# Side-chain swaps in a nanobody against a PAS domain S-box protein

The target is a PAS domain S-box protein, possibly just one domain of it.

Target sequence: MLELAVVMNAQGVVEEWTPPAVEFFGFSAEEAVGKSLGDLIVPEALRPYHDMGFKRYVQTRQAHCVGFVVEIEALHKDGRLVPIEMKILPTEASEDLLFQAHIRRLTPES

The site includes a helical stretch from L46 to G53, a strand from F68 to E73, further strand residues P83, E85 and R104, and loop residues V42 and L106 to S110. The binder is a nanobody, whose variable loops are called CDR1, CDR2 and CDR3.

Starting sequence: QVQLVESGGGLVQAEGSLRLSCLVSGDIFDNAFMGWYRQAPGKQREFVARIYSTGLRNYADSVRGRFTISKDNSKKTLYLQMGSLQPEDTAVYYCRLGFFGNYWGQGTQVTVSS

Numbering is sequential along each chain, with no antibody scheme. All structures and binding outcomes are computed estimates, and none has been measured. Each variant is made from the running best and compared with it.

## Y to L at position 52, Y to E at position 59

Both tyrosines lie in CDR2. The starting design has no reliable pose, so their contacts are unknown. Is predicted binding better after these swaps, or not?

Result: Better, yes, and this variant becomes the running best. L52 rests against target E73, while E59 only grazes target E109. The smaller leucine may fit more easily, but neither swap can be credited alone.

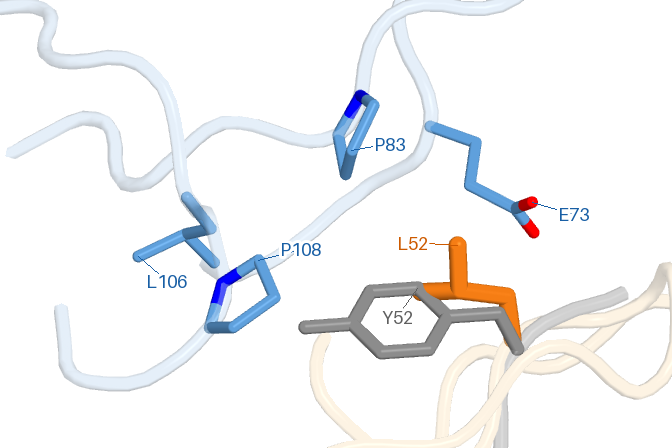
Y to L at position 52 near target E73, P83, L106 and P108, with the old side chain gray, the new one orange and target residues blue. These views use one predicted model apiece and draw its polar contacts as dashes; the text counts only contacts that most of the models share.

## G to N at position 98

G98, in CDR3, makes a backbone-to-backbone hydrogen bond with target E71. True or false: with this swap, the binder is no longer predicted to bind as well as the running best.

Result: True, it is predicted to bind less well, and G98 stays. No reliable pose emerges. A side chain may be hard to accommodate here with the surrounding residues as they are.

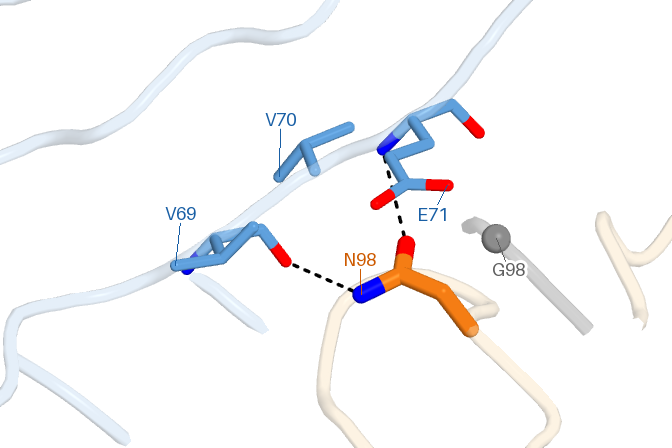
G to N at position 98, with target V69, V70 and E71.

## G to N at position 98, F to L at position 99

Next to G98 and its backbone bond to target E71, the ring of F99 lies against target Y49. Would these CDR3 swaps help or hurt the modelled interaction?

Result: Hurt, so both are dropped. The pose is again uncertain. The asparagine is already a setback alone in this background, and the leucine does not rescue it.

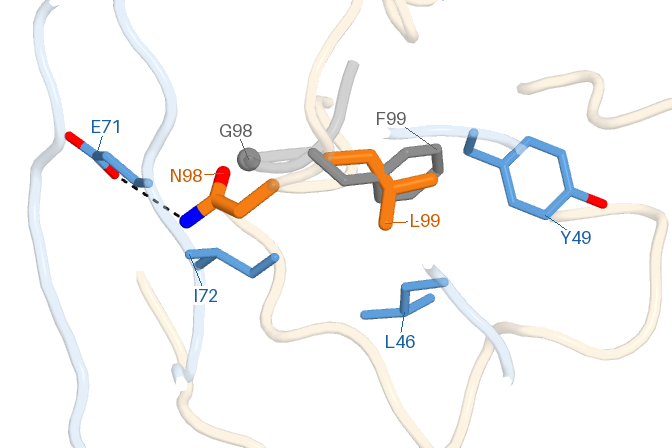
G to N at position 98 and F to L at position 99, with target L46, Y49, E71 and I72.

## S to H at position 53

S53, in CDR2, hydrogen-bonds to target E73 through both its backbone and its side chain. Would histidine make the binder better?

Result: Probably not; predicted binding looks worse, with no dependable pose, and S53 stays. An imidazole ring likely cannot reproduce the small hydroxyl's close approach to the carboxylate.

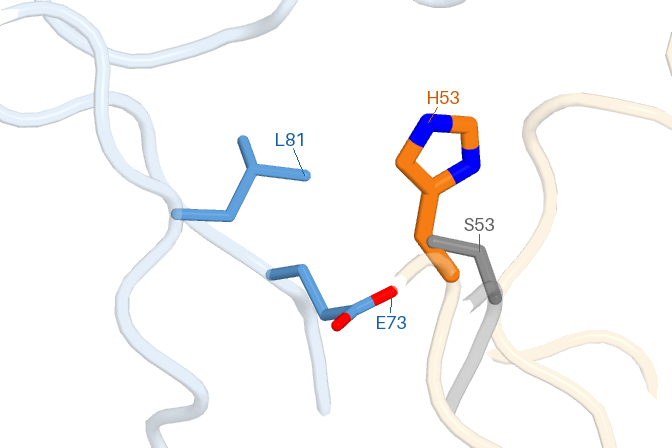
S to H at position 53, with target E73 and L81.

## R to K at position 50

R50, in CDR2, forms a salt bridge with target E71 and leans on target L106. Is predicted binding better after the swap, or not?

Result: Not. It is far worse, and R50 stays. The model cannot place the variant with confidence. Lysine keeps the charge, which suggests that arginine's reach and flat, hydrogen-bonding guanidinium group matter too.

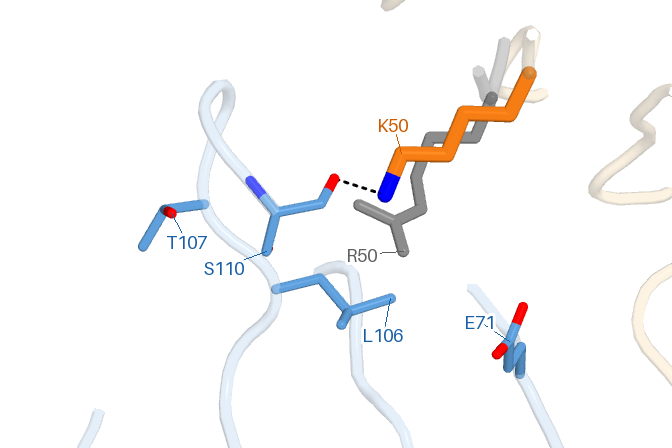
R to K at position 50, with target E71, L106, T107 and S110.

## S to D at position 53

Binder S53 still holds its hydrogen bonds to target E73. True or false: with aspartate here, predicted binding falls below that of the running best.

Result: True, and by a wide margin, so the swap is dropped. No trustworthy pose remains. Aspartate replaces a hydrogen-bond donor with a negative charge that probably repels the target's glutamate.

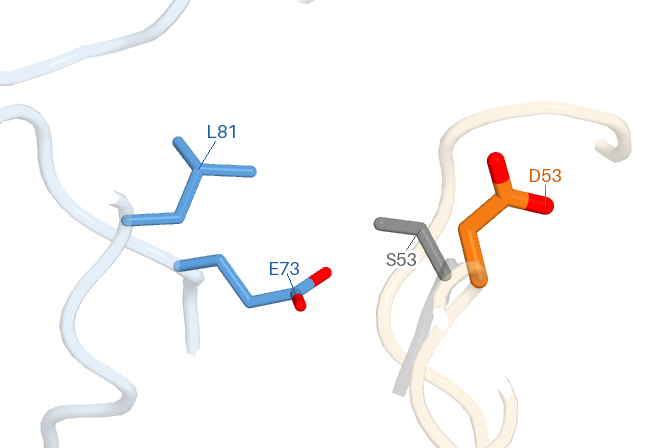
S to D at position 53, laid onto the earlier design's pose, with target E73 and L81.

## R to H at position 96

R96, in CDR3, forms a salt bridge with target E71 and a hydrogen bond to the backbone of target V69. Would histidine help or hurt the predicted interaction?

Result: Hurt, and R96 stays. The pose becomes uncertain. Histidine is shorter and mostly neutral, so it probably serves neither partner well.

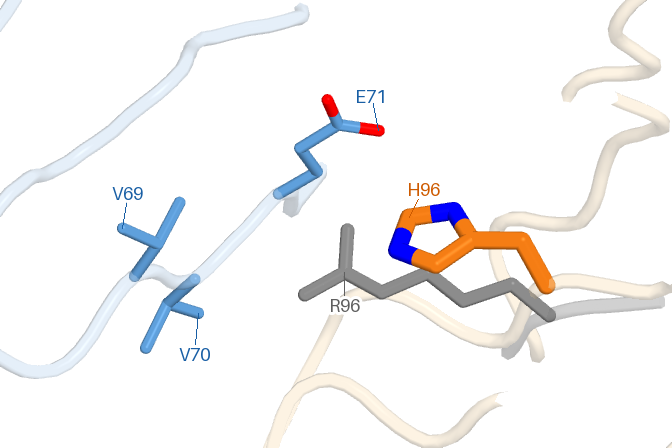
R to H at position 96, with target V69, V70 and E71.

## F to W at position 33, R to F at position 96

F33, in CDR1, lies across target E71, I72, E73 and L106, while R96 bonds to target E71 and V69. Would these swaps make the binder better?

Result: Probably not; predicted binding looks far worse, and both are dropped. There is no reliable pose. Phenylalanine cannot make the salt bridge, and tryptophan may crowd the target's strand, but their effects cannot be separated.

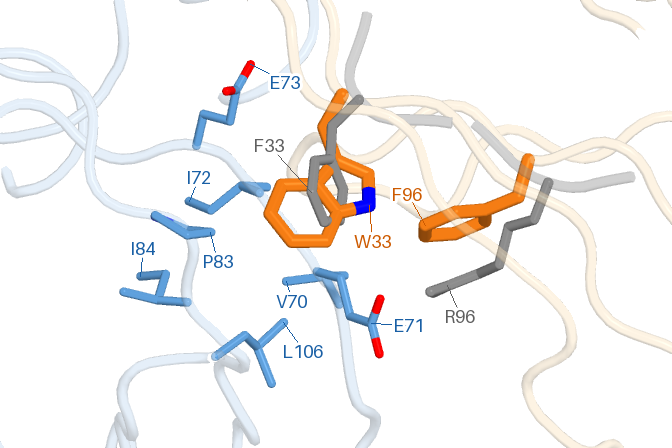
F to W at position 33 and R to F at position 96, with target V70 to E73, P83 and L106.

## L to F at position 52, G to V at position 98

Binder L52 rests on target E73, and G98 pairs with the backbone of target E71. Is predicted binding better after these swaps, or not?

Result: Not. It is far worse, with no settled pose, and neither is kept. Branched valine might disturb the backbone pairing, though it is never tried alone.

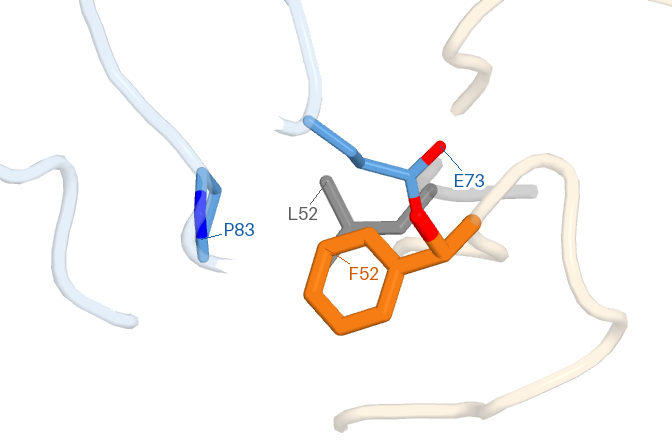
L to F at position 52, with target E73 and P83.

## L to F at position 52, F to L at position 99

Binder L52 touches target E73, and F99 touches target Y49. True or false: with these swaps, the binder is expected to bind less well than the running best.

Result: False; it is predicted to bind about as well, and the running best stands. F52 meets target P83, T107 and P108, and L99 meets target L46 and Y49. Binder R57 and N58 gain hydrogen bonds to the backbone of target E109 and T107, binder L56 reaches target P108, and binder D61 no longer sits near the like charge of target E109. These changes bring no net gain. Since F52 is tolerated here, valine is the likelier problem in the previous variant.

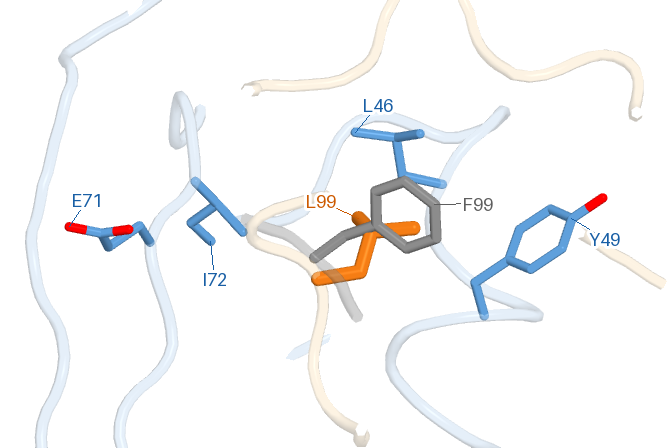
F to L at position 99, with target L46, Y49, E71 and I72.

## F to T at position 33

The ring of binder F33 covers target E71, I72, E73 and L106. Would threonine help or hurt the predicted interaction?

Result: Help, and this variant becomes the running best. T33 still lies against target E71 and now hydrogen-bonds to target E73, while binder F99 gains contact with target L46. A small polar side chain seems to suit this acidic strand better than a large ring.

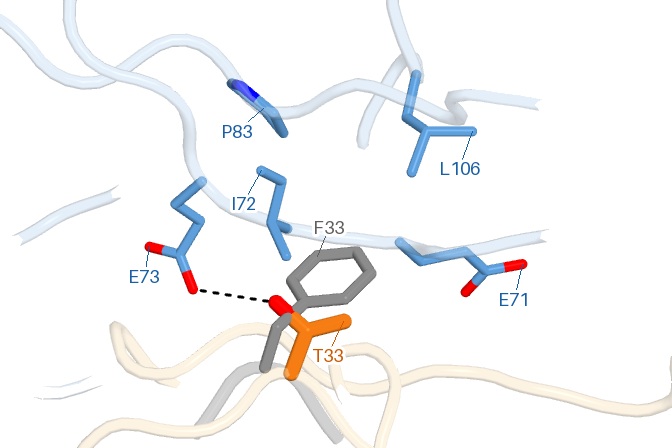
F to T at position 33, with target E71, I72, E73, P83 and L106.

## R to L at position 96, G to Y at position 101

In CDR3, R96 bonds to target E71 and V69, and G101 only brushes target F68, V69 and V70. Would these swaps make the binder better?

Result: Probably not; predicted binding looks far worse, and both are dropped. The pose is unresolved. Every variant lacking R96 fares worse, consistent with a need for its salt bridge, although the bulky tyrosine may contribute here.

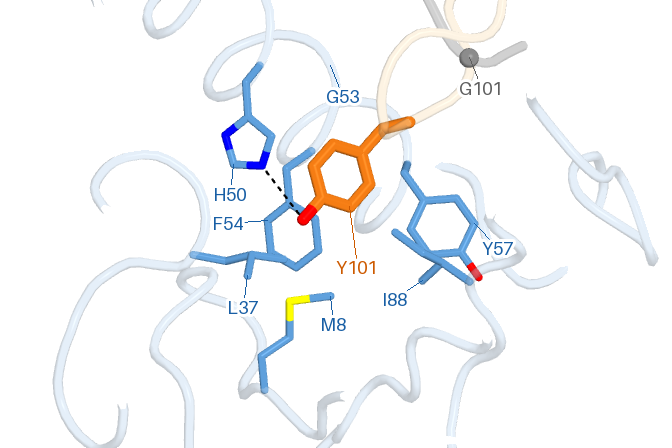
G to Y at position 101, with target residues including H50, G53, F54 and Y57.

## F to L at position 99

Binder F99 now lies against target L46 and Y49. Is predicted binding better after this swap alone, or not?

Result: Not better; essentially unchanged, and F99 stays. L99 touches the same residues, suggesting that this patch accepts either hydrophobic side chain. Elsewhere, binder T33 loses its bond to target E73, and binder N58 loses contact with target P108.

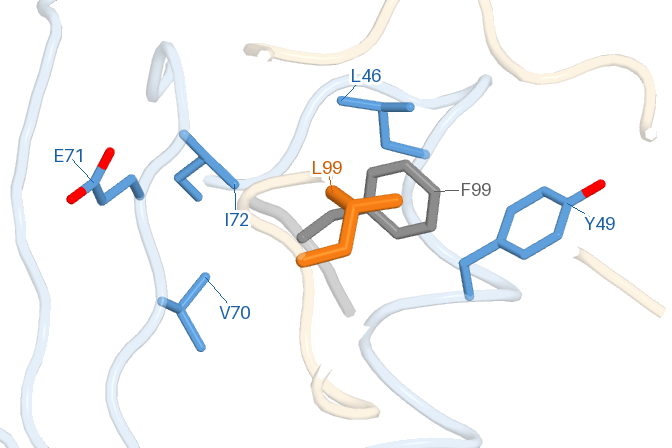
F to L at position 99, with target L46, Y49 and V70 to I72.

## R to K at position 50, L to N at position 56

In CDR2, R50 pairs with target E71 and touches target L106, while L56 skims target P108. True or false: with these swaps, predicted binding no longer matches the running best.

Result: True, it is far weaker in the model, and neither is kept. No credible pose appears. Lysine alone causes a similar drop in the earlier background, so little can be inferred about the asparagine.

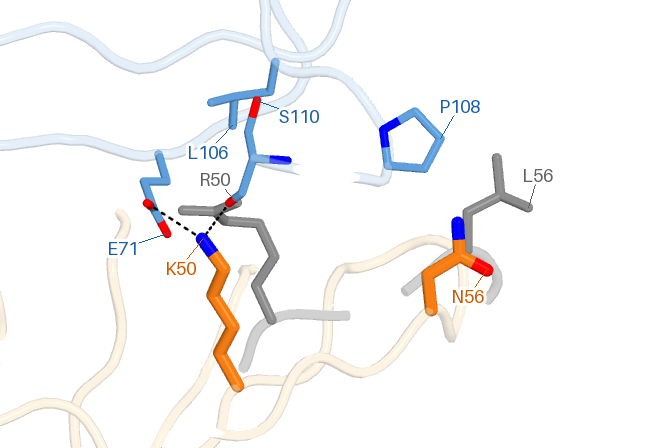
R to K at position 50 and L to N at position 56, with target E71, L106, P108 and S110.

## L to Y at position 52

In the running best, binder L52 sits against target P83. Would restoring the original tyrosine help or hurt the predicted interaction?

Result: Hurt, and badly, so L52 stays. The pose becomes unreliable, which supports a role for leucine in the first variant's gain. Phenylalanine is tolerated in one earlier variant, so tyrosine's hydroxyl may be the trouble, though the backgrounds differ.

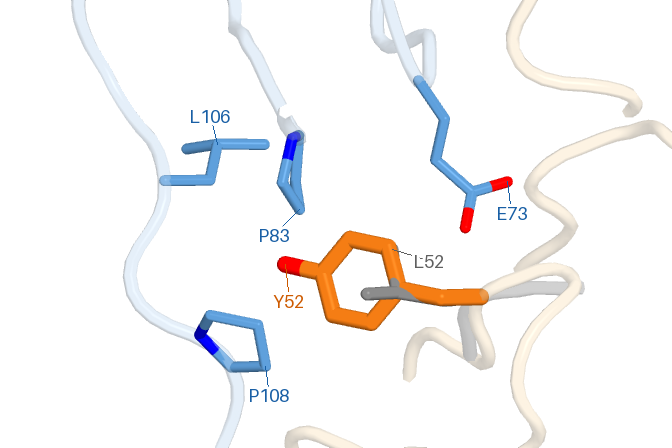
L to Y at position 52, with target E73, P83, L106 and P108.

## L to F at position 56, F to Y at position 100

Binder L56 only grazes target P108, and F100, in CDR3, has no consistent contact with the target. Would these swaps make the binder better?

Result: Probably not; predicted binding looks far worse, with no firm pose, and both are dropped. The old contacts do not explain so large a loss.

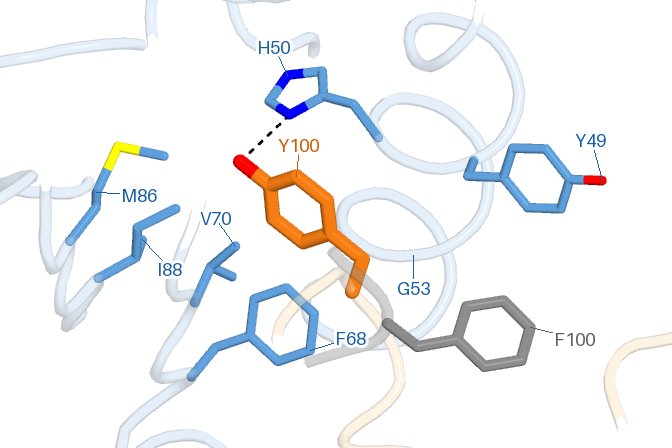
F to Y at position 100, with target residues including Y49, H50, F68 and V70.

## G to N at position 98, with T33 in place

Binder G98 still makes its backbone hydrogen bond with target E71. Is predicted binding better after the swap in this background, or not?

Result: Better, yes, by a large margin, and this variant becomes the running best. The pose shifts. N98 hydrogen-bonds to the backbone of target V69 and E71 and nestles against target V70 and E71. Binder T33 trades its bond to target E73 for one to the backbone of target E71, and binder T54 takes up target E73. Binder I28 leaves target Y49, and binder Y37 loses its bond to target E71.

The only sequence difference from the earlier lone swap to N98 is T33 in place of F33. Removing that ring plausibly allows a pose in which the asparagine's amide can reach the strand's backbone.

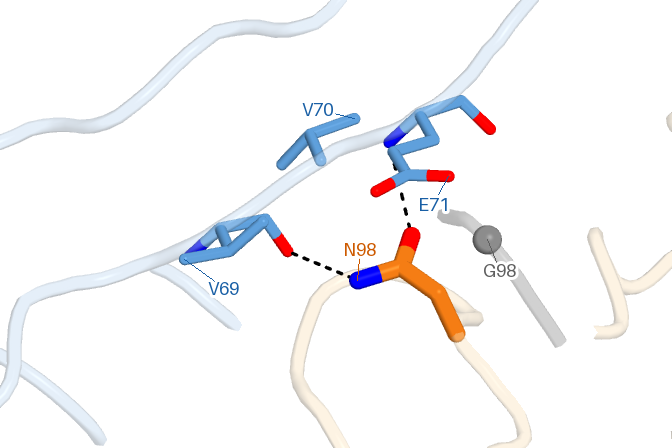
G to N at position 98, with target V69, V70 and E71.

## L to I at position 52, F to M at position 100

In the shifted pose, binder L52 touches target E73 and P83. Binder F100 sits among target V42, L46, Y49, H50, F68, V70 and I72. True or false: with these swaps, the binder is predicted to bind less well than the running best.

Result: True, far less well, and both are dropped. No convincing pose survives. Flexible methionine may fill this largely hydrophobic pocket less well than a ring, but isoleucine's different branching could also be responsible.

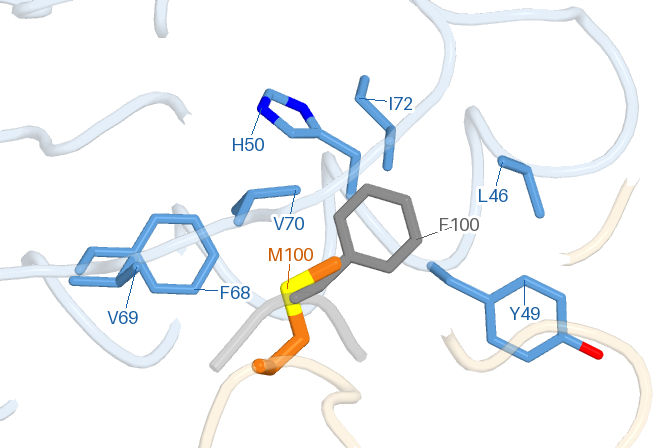
F to M at position 100, with target L46, Y49, H50, F68, V70 and I72.

## N to K at position 31, T to S at position 54

N31, in CDR1, has no lasting contact with the target. T54, in CDR2, touches and hydrogen-bonds to target E73. Would these swaps help or hurt the predicted interaction?

Result: Help, and both are carried forward. S54 keeps the same contacts with target E73, and K31 makes no consistent ones. The contacts do not explain the gain, and neither swap is tested alone.

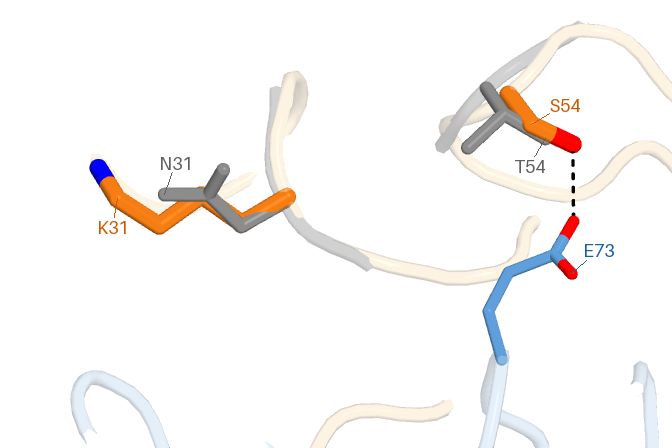
N to K at position 31 and T to S at position 54, with target E73.

## The overall best

That last variant is the overall best, with a confidently modelled interface and far better predicted binding than the start. Its changed residues are K31, T33, L52, S54, E59 and N98.

Final sequence: QVQLVESGGGLVQAEGSLRLSCLVSGDIFDKATMGWYRQAPGKQREFVARILSSGLRNEADSVRGRFTISKDNSKKTLYLQMGSLQPEDTAVYYCRLNFFGNYWGQGTQVTVSS

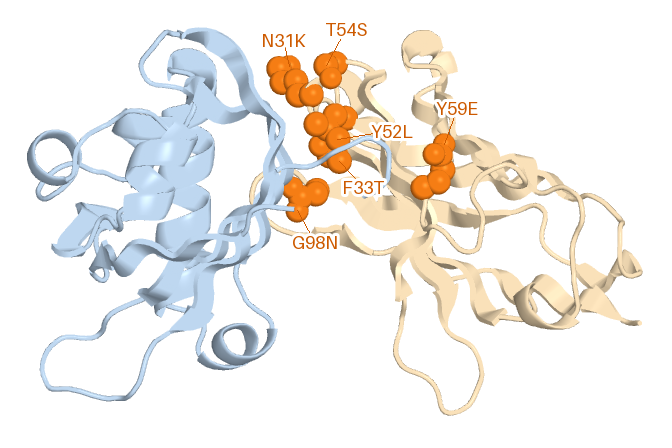
The whole final complex, with the target pale blue, the binder pale orange and the side chains that differ from the start as orange spheres.

## What this target wants from a binder

The predictions favor a binder that grips the target's strand from V69 to E73. Arginines at binder positions 50 and 96 pair with target E71. Small polar T33 and N98 bond to the strand's backbone, as does the backbone of binder G101, and a hydroxyl at position 54 meets target E73. Serine is the best of the residues tried at position 53.

Hydrophobic contacts flank that strand. Binder F100 occupies the pocket between the target's helix and strand, while position 99, against target L46 and Y49, accepts phenylalanine or leucine in the earlier pose. Leucines at binder positions 52 and 56 cover target P83, and binder N58 and framework residue R64 bond to the backbone of target T107 and E109.

The predictions argue against replacing either arginine that pairs with target E71, even with lysine at position 50. They also disfavor histidine or aspartate at position 53, tyrosine at position 52, and asparagine at position 98 while phenylalanine remains at position 33.